Scientist: A lysine near the start of our target, a PadR family transcriptional regulator from Bacillota, offers a binder both a positive charge and a long hydrocarbon stem.

The target sequence is MSTSQMLKGILEGCLLAIISEGEIYGYEMSEKLAKYGFTMASEGSIYPLLIRMQKEGLITSVMKESPSGPKRKYYTLTEKGEEVT

The starting antibody Fv is VH: QVQLQQSGPRLVRPSQTLSLTCAISGDSISSDWVAWSWIRQSPSRGLEWLGRTDVGRSGRNDYAVSVKSRITVNPDTSRNQFTLQLNSVTPEDTALYYCARIPRGAEEDGQPYFDYWGQGTLVTVSS VL: QSALTQPASVSGSPGQSITISCTGTSSDDDDVWVVNWYQQHPDKAPKVLLYEDDKRPSGVSSRFSGSKSGNTASLTISGLQAEDQADYHCSSYTLLGQLVFGGGTKLTVL

Predicted starting complex, target first:
């Protein structure tokens, strides 16, 4: 198992756990990952993982209004996503 | 129309700091719809991403591993510009340097790409 | 050394179609990589042609199309024109948040 494959699995697991705690958007996810010690994980690095997890049916998203600033894309677990967490 | 205008010296001596400025017109450096980046190009390494600043959102900077110990990208919101500082340069830092914009759009899950680029600044590191 | 492999050069005649490949070597996760493509004429900054594998920004000709299968992405240029003579670069993100570019492909239109 390559270092890249191990990092992918760890990051996906962390993202699923973070999303399982409640509805969240990409910026908040990168901040929480940094608290877990993944300071190298940025919005640019997690978005391909989010796309794949959504494509696999583990998460879903909705655009929501923001009190100020742009609409934000919020992520939540699907039933399938809850089964694997 | 968005334009990125670069400025800075074209000759830098080894061990000194390379400093370049990118002035933005037609957009705000503080916009939470975009991020700002530096890229360089050389015959031996091709295009290399150096770093980015995300002033309008996270306020975080992200840097390429190859230069992380030597690079700083500084936003200047009052002048609507951002700078590149690369410390302790060697002749291997000789390159054509570009600044560029990363659009974010309404969705945050897009893969970053560069839609507007500065004109380029050829920086030579030599005695 | 580039993490994405492109052929050094390709050539074609006006009106033909050509394909430029971009193969990932440093990413072992085929399902998490997304490719962007840039065109660069001599003495000019790169210009985005495609993002997110196959999406075209406004103003980019439909002659440019993209596809991706496994670890290989492809840029296809149909109806080659003299103005298409340029360097073409692919790029992608690594899982560690590093943006990488391919070595570039010089397209010659004969």
């Amino acid at each position: 198992m390559s270092t890249s494959q191990m990092l992918k699995g760890i990051l996906e697991g962390c993202l699923l756990a973070i999303i399982s705690e409640g509805e969240i958007y990409g910026y908040e996810m990168s901040e929480k990952l940094a608290k877990y010690g993944f300071t190298m994980a940025s919005e640019g690095s997690i978005y391909p993982l989010l796309i794949r997890m959504q494509k696999e049916g583990l998460i879903t998203s909705v655009m929501k209004e923001s009190p100020s600033g742009p609409k934000r894309k919020y992520y939540t677990l699907t039933e399938k996503g809850e089964e694997v967490t | 129309q968005v334009q990125l205008q670069q400025s800075g010296p074209r000759l830098v001596r080894p061990s000194q700091t390379l400093s370049l400025t990118c002035a933005i017109s037609g957009d705000s450096i503080s916009s939470d719809w975009v991020a700002w980046s530096w890229i360089r190009q050389s015959p031996s390494r091709g295009l290399e991403w150096l770093g980015r600043t995300d002033v309008g959102r996270s306020g975080r900077n992200d840097y390429a591993v190859s230069v992380k110990s030597r690079i700083t990208v500084n936003p200047d919101t009052s002048r609507n510009q951002f700078t590149l500082q690369l410390n302790s340069v060697t002749p291997e830092d000789t390159a054509l340097y570009y600044c560029a914009r990363i659009p974010r759009g309404a969705e945050e899950d897009g893969q970053p790409y560069f839609d507007y680029w500065g004109q380029g600044t050829l920086v030579t590191v030599s005695s | 050394q580039s993490a994405l492999t492109q052929p050094a050069s390709v050539s074609g005649s006006p009106g033909q179609s050509i394909t430029i490949s971009c193969t990932g070597t440093s990413s072992d996760d085929d399902d998490v990589w997304v490719v962007n493509w840039y065109q660069q004429h001599p003495d000019k900054a790169p210009k985005v042609l495609l993002y997110e594998d196959d999406k075209r920004p406004s103003g980019v000709s439909s002659r440019f199309s993209g596809s991706k299968s496994g670890n290989t992405a492809s840029l296809t240029i149909s109806g080659l024109q003299a103005e298409d003579q340029a360097d073409y670069h692919c790029s992608s993100y690594t899982l560690l948040g590093q943006l990488v570019f391919g070595g570039g492909t010089k397209l010659t239109v004969l």

Colleague: That is target Lys8. HC and LC mark the antibody's heavy and light chains, each numbered sequentially. Every structure and outcome here is a prediction, with no measured affinity behind it.

Scientist: The first step puts lysine in place of HC Glu108, arginine in place of HC Gly110 and glutamine in place of LC Asp29. The glutamate has no steady contact, the glycine grazes target Tyr47, and the aspartate bonds to target Ser4 and Lys8. What happens?

Colleague: The modelled interaction gets weaker, and no reliable pose emerges. Every substitution adds net positive charge, which may suit this lysine- and arginine-bearing site poorly.

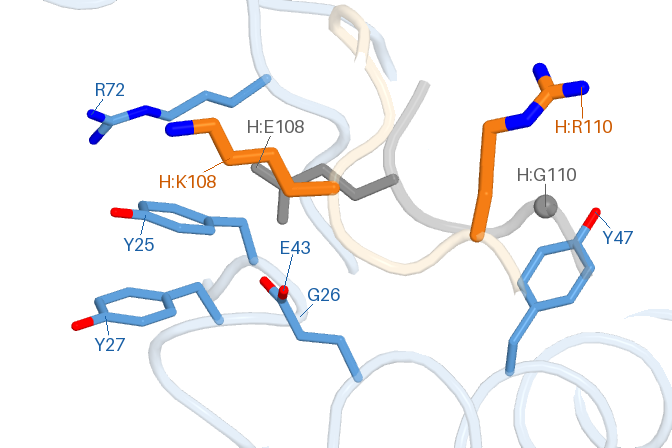
Lysine in place of HC Glu108 and arginine in place of HC Gly110, with old side chains gray, new ones orange and target residues, including Tyr47 and Arg72, blue. These views use one predicted model apiece and draw its polar contacts as dashes; the discussion ignores those that don't recur across predictions.

Scientist: What about methionine in place of HC Ser58, which brushes target Tyr27?

Colleague: Predicted strength hardly moves. Methionine finds no lasting partner, so its length apparently adds nothing.

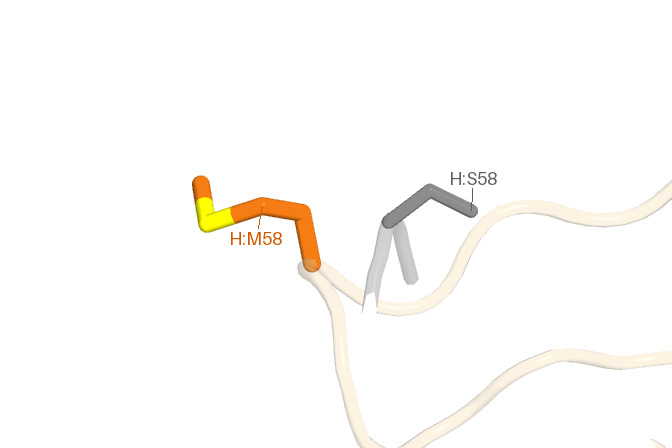
Methionine in place of HC Ser58, with the old binder laid onto the new pose and no target residue nearby.

Scientist: And isoleucine in place of that same HC Ser58?

Colleague: The modelled interaction stays level. Isoleucine packs against target Tyr27, but HC Asp109 leaves target Lys73, perhaps cancelling the gain.

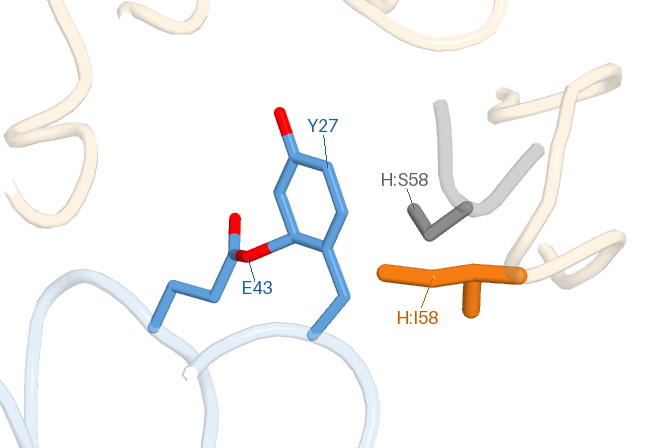
Isoleucine in place of HC Ser58, near target Tyr27 and Glu43.

Scientist: Next come alanine in place of HC Asp32, glutamate in place of LC Tyr93, serine in place of LC Thr94 and leucine in place of LC Gly97. The aspartate has no steady contact, and the tyrosine rests on target Gly44. The threonine and glycine skim target Ser45, the glycine also Ser42.

Colleague: They weaken the modelled interaction and leave the pose uncertain. Trading a packing ring for a charge may hurt, though no substitution is isolated.

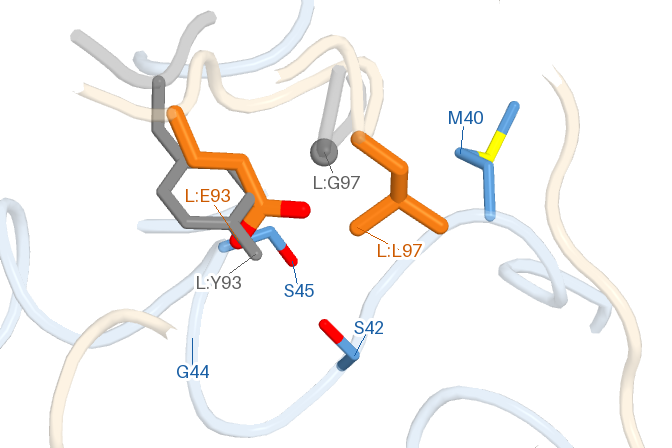
Leucine in place of LC Gly97 and glutamate in place of LC Tyr93, near target Gly44 and Ser45.

Scientist: How does glutamate fare in place of LC Asp29, the partner of target Ser4 and Lys8?

Colleague: About equally, in the prediction. Both bonds go, as does the contact of HC Asp109 with target Lys73, suggesting these are dispensable.

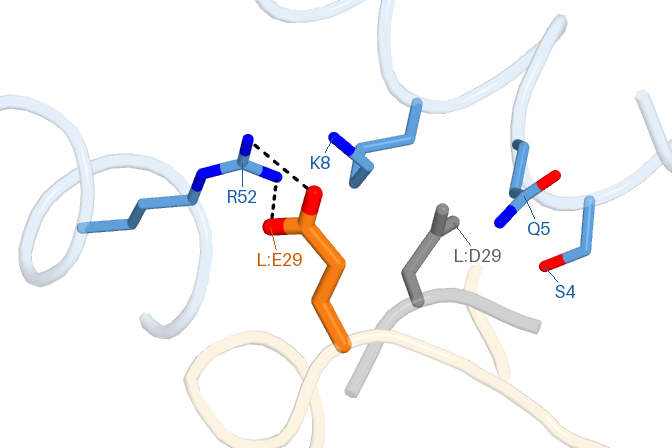
Glutamate in place of LC Asp29, near target Ser4 and Lys8.

Scientist: Take tryptophan in place of HC Arg57, tyrosine in place of HC Ser58, proline in place of HC Arg104 and asparagine in place of LC Asp31. The first two originals graze target Tyr27; the others form salt bridges with target Glu43 and Arg52, respectively.

Colleague: The modelled interaction weakens, with no dependable structure. Lost charge pairing or proline's constraint on the loop could be responsible.

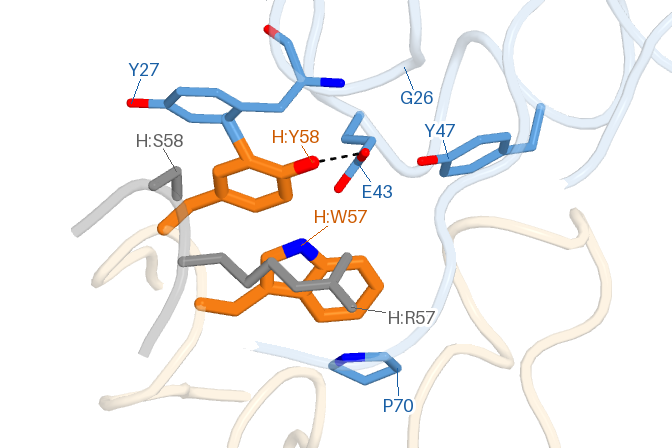
Tyrosine in place of HC Ser58 and tryptophan in place of HC Arg57, near target Tyr27 and Glu43.

Scientist: Now threonine in place of HC Glu107, leucine in place of HC Phe114, aspartate in place of LC Val32 and threonine in place of LC Asp53. The valine lies against target Lys8, Pro48, Leu49 and Arg52, the glutamate brushes target Met63, and the others lack steady contacts.

Colleague: This set gives a weaker modelled interaction. Without a trustworthy pose, contacts cannot say why.

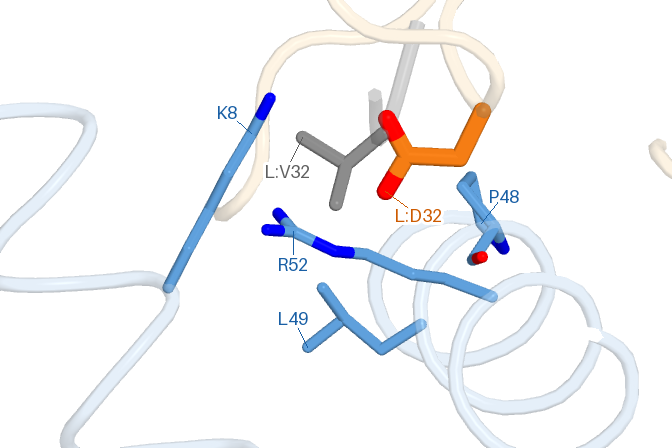
Aspartate in place of LC Val32, near target Lys8, Pro48, Leu49 and Arg52.

Scientist: Consider tyrosine in place of both HC Ser58 and HC Asp109, isoleucine in place of LC Val32 and phenylalanine in place of LC Tyr93. In order, the originals meet target Tyr27 lightly, Lys73, the patch around Pro48, and Gly44.

Colleague: Predicted strength is essentially unchanged. HC Tyr58 reaches target Tyr27 and Glu43, HC Tyr109 settles around target Ile46 and Tyr47, and LC Phe93 keeps target Gly44. But LC Ile32 makes only glancing contact and HC Arg60 loses its bonds to the target backbone, so gains and losses probably balance.

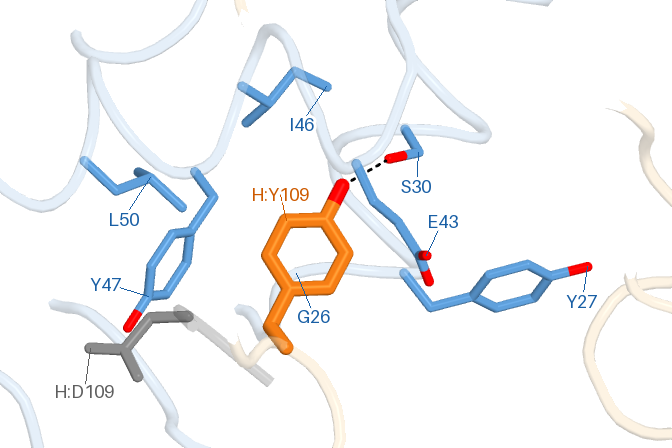
Tyrosine in place of HC Asp109, near target Ser30, Ile46 and Tyr47.

Scientist: What of glutamate in place of HC Arg57, glycine in place of LC Asp29 and leucine in place of LC Asp31? The arginine skims target Tyr27, and the aspartates pair with target Lys8 and Arg52.

Colleague: The modelled interaction holds about steady. The pose shifts: HC Glu57 pairs with target Arg72, the LC Gly29 backbone bonds to target Ser4, and LC Leu31 grazes target Lys8. The new salt bridge may offset those lost.

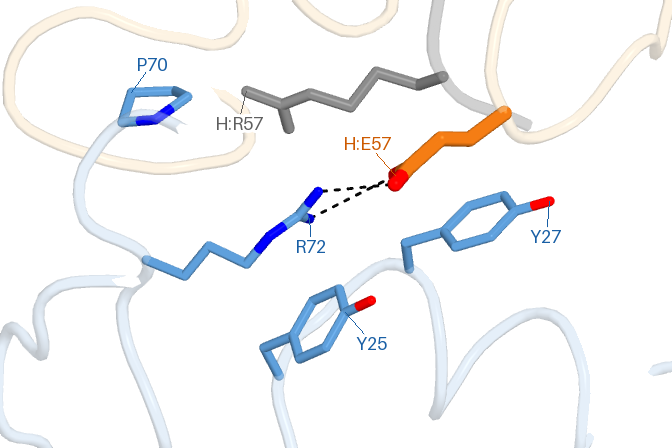
Glutamate in place of HC Arg57, near target Tyr27 and Arg72.

Scientist: The parent sequence is thus still the starting one. What does tyrosine do in place of HC Gln111, which just reaches target Gly44 and Pro48?

Colleague: The modelled interaction gets stronger, and this becomes the parent sequence. The ring packs against target Gly44, Tyr47 and Pro48, while HC Arg52 and HC Pro112 gain contact with target Glu43. Glycine's lack of a side chain probably leaves room for a flat ring against the helix.

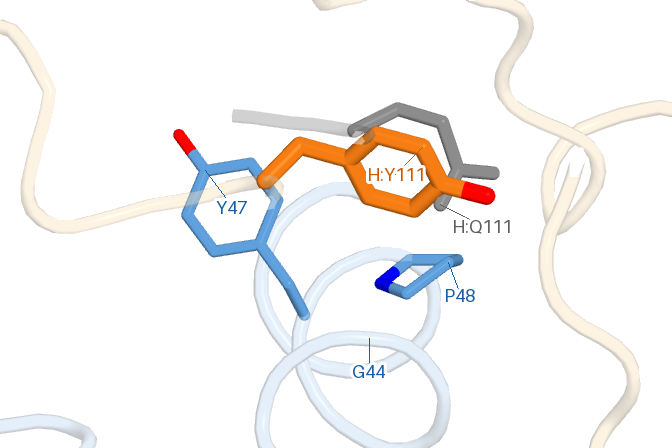
Tyrosine in place of HC Gln111, near target Gly44, Tyr47 and Pro48.

Scientist: Next are isoleucine in place of HC Arg57, leucine in place of HC Ala106 and alanine in place of HC Pro112. The arginine now rests on target Tyr27, the alanine brushes target Met63, Pro70 and Lys71, and the proline meets target Glu43 and Gly44.

Colleague: The modelled interaction is far weaker, its pose unresolved. The proline may help position HC Tyr111, but the other substitutions could matter too.

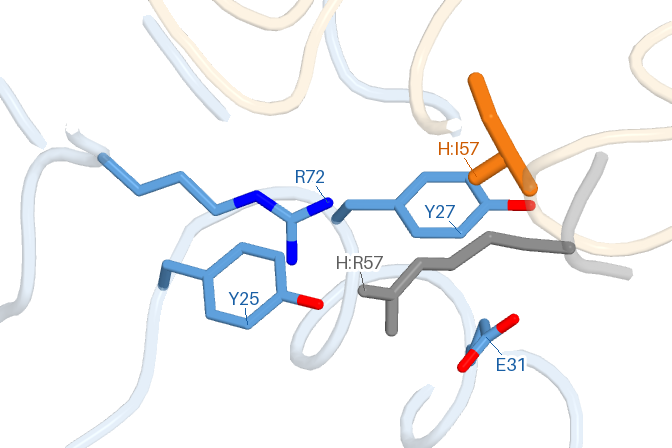
Isoleucine in place of HC Arg57, laid onto the earlier pose near target Tyr27 and Glu31.

Scientist: Suppose we have phenylalanine in place of HC Ser58, methionine in place of HC Arg104, arginine in place of HC Tyr111 and tyrosine in place of LC Asp29. In order, the originals engage target Tyr27 and Glu31; Glu43; the Gly44 patch; and Lys8 and Arg52.

Colleague: Predicted binding weakens, with no convincing placement. Removing the ring along with several polar bonds is a plausible cause.

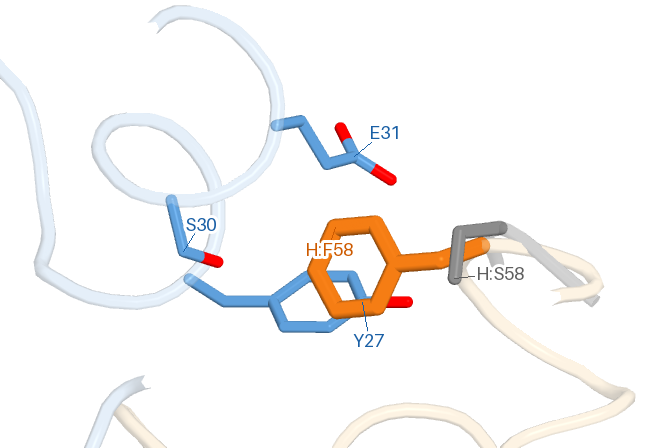
Phenylalanine in place of HC Ser58, laid onto the earlier pose near target Tyr27, Ser30 and Glu31.

Scientist: And threonine alone in place of HC Tyr111, which covers target Gly44, Tyr47 and Pro48?

Colleague: That makes the modelled interaction much weaker. No pose is reliable, but threonine is presumably too short to span that surface.

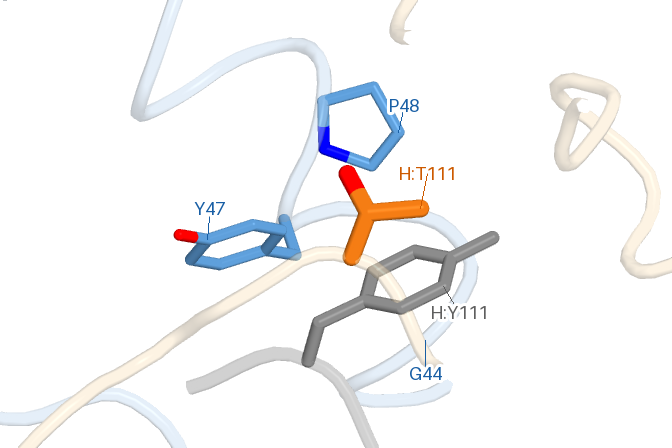
Threonine in place of HC Tyr111, near target Gly44, Tyr47 and Pro48.

Scientist: This step has threonine in place of HC Glu107, aspartate in place of LC Val32 and phenylalanine in place of LC Leu96. The glutamate grazes target Met63, the valine meets target Lys8, Leu49 and Arg52, and the leucine touches target Leu7.

Colleague: The modelled interaction strengthens, and all three enter the parent sequence. LC Asp32 forms salt bridges with target Lys8 and Arg52, LC Phe96 spans target Leu7 and Met40, and HC Thr107 has no steady partner. Charge pairing and packing may both help. The same aspartate and threonine appear in an earlier losing set, so context seems to matter.

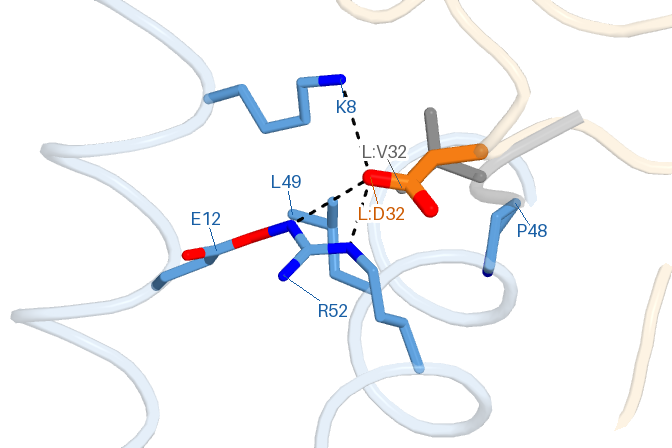
Aspartate in place of LC Val32, near target Lys8 and Arg52.

Scientist: What about tyrosine in place of HC Arg104, which has no steady contact in this parent sequence?

Colleague: The modelled interaction weakens sharply. Tyrosine packs against target Glu43, but that glutamate loses its salt bridge to HC Arg52. Poorer charge compensation may be the cause, though contacts gained elsewhere make this uncertain.

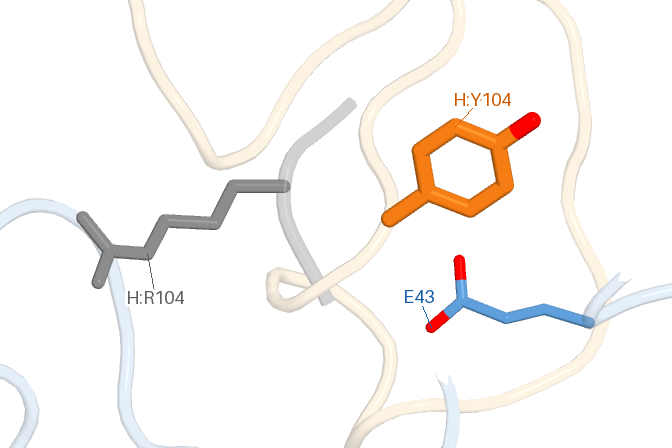
Tyrosine in place of HC Arg104 near target Glu43, with the old binder laid onto the new pose.

Scientist: Now combine tyrosine in place of HC Arg104 with threonine in place of HC Trp33 and aspartate in place of LC Thr94. The tryptophan skims target Ser68 and Arg72, and the old threonine target Ser45.

Colleague: A far weaker modelled interaction results, without a credible pose. The tyrosine is the likely culprit, given its effect alone.

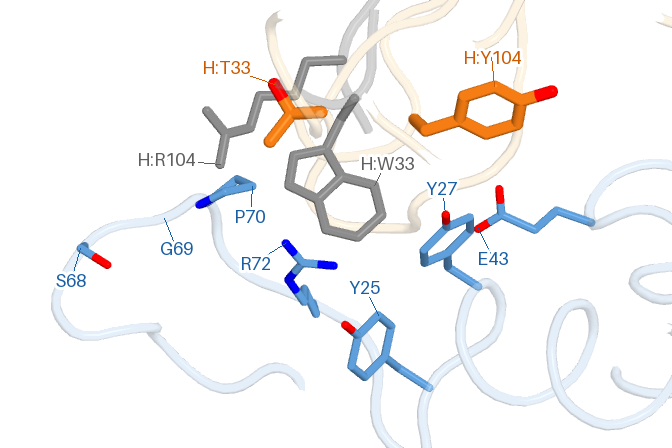
Tyrosine in place of HC Arg104 and threonine in place of HC Trp33, near target Glu43 and Pro70.

Scientist: Then come arginine in place of HC Asp32, threonine in place of HC Trp33, glycine in place of HC Pro103 and leucine in place of LC Val34. The aspartate and proline lack steady contacts, the tryptophan brushes target Ser68 and Arg72, and the valine meets target Tyr47 and Pro48.

Colleague: Together they strengthen the modelled interaction and are carried forward. HC Thr33 rests on target Pro70, LC Leu34 keeps the valine's partners, and the other two make no lasting contact. HC Glu108 gains hydrogen bonds to target Ser68 and Lys71, although HC Arg52 releases target Glu43. The loops may settle differently, but no substitution earns sole credit.

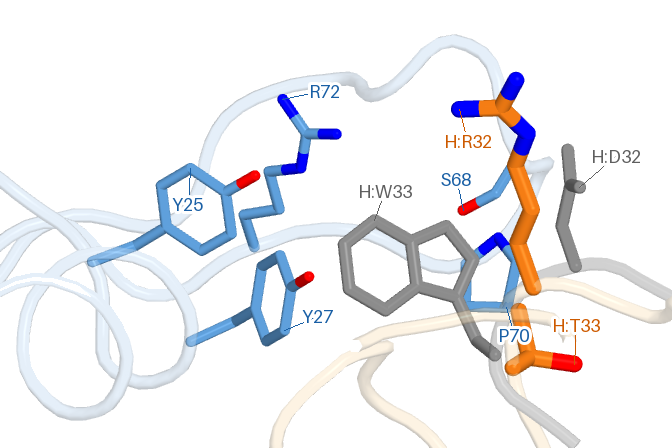
Threonine in place of HC Trp33 and arginine in place of HC Asp32, near target Ser68, Pro70 and Arg72.

Scientist: And glutamate in place of LC Phe96, which lies against target Leu7?

Colleague: Predicted strength is about the same, so phenylalanine stays. Glutamate also packs against that leucine, suggesting a ring is optional.

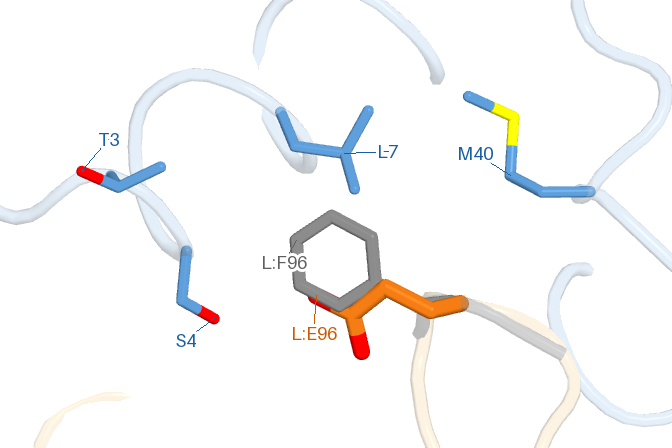
Glutamate in place of LC Phe96, near target Leu7 and Met40.

Scientist: Which design is best overall?

Colleague: The one carrying HC Arg32, Thr33, Gly103, Thr107 and Tyr111 with LC Asp32, Leu34 and Phe96. Its modelled interaction is far stronger than the starting design's, and its interface is confidently predicted.

Its sequence is VH: QVQLQQSGPRLVRPSQTLSLTCAISGDSISSRTVAWSWIRQSPSRGLEWLGRTDVGRSGRNDYAVSVKSRITVNPDTSRNQFTLQLNSVTPEDTALYYCARIGRGATEDGYPYFDYWGQGTLVTVSS VL: QSALTQPASVSGSPGQSITISCTGTSSDDDDDWLVNWYQQHPDKAPKVLLYEDDKRPSGVSSRFSGSKSGNTASLTISGLQAEDQADYHCSSYTLFGQLVFGGGTKLTVL

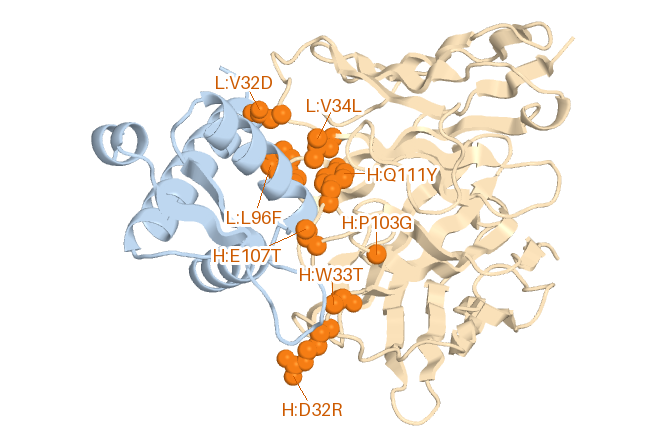
The final complex, with the target pale blue, the binder pale orange and side chains that differ from the start as orange spheres.

Scientist: So what does this target want from a binder?

Colleague: Most clearly, the predictions favor a tyrosine ring at HC 111, lying across target Gly44, Tyr47 and Pro48. They also favor keeping HC Arg104, which joins HC Arg57 in pairing with target Glu43 in the final model.

With less direct support, they favor acidic side chains facing the target's positive charges: LC Asp30 and Asp32 at target Lys8, the latter also at target Arg52, and HC Glu108 at target Arg72. Nonpolar packing comes from LC Leu34 on target Tyr47 and Pro48, LC Leu95 around target Leu7, and LC Tyr93 and HC Pro112 on target Gly44.

The predictions argue against threonine at HC 111 and tyrosine at HC 104, and more tentatively against swapping several acidic or neutral residues for more positive ones. Extra bulk at HC 58 brings no predicted gain, even when it adds contact.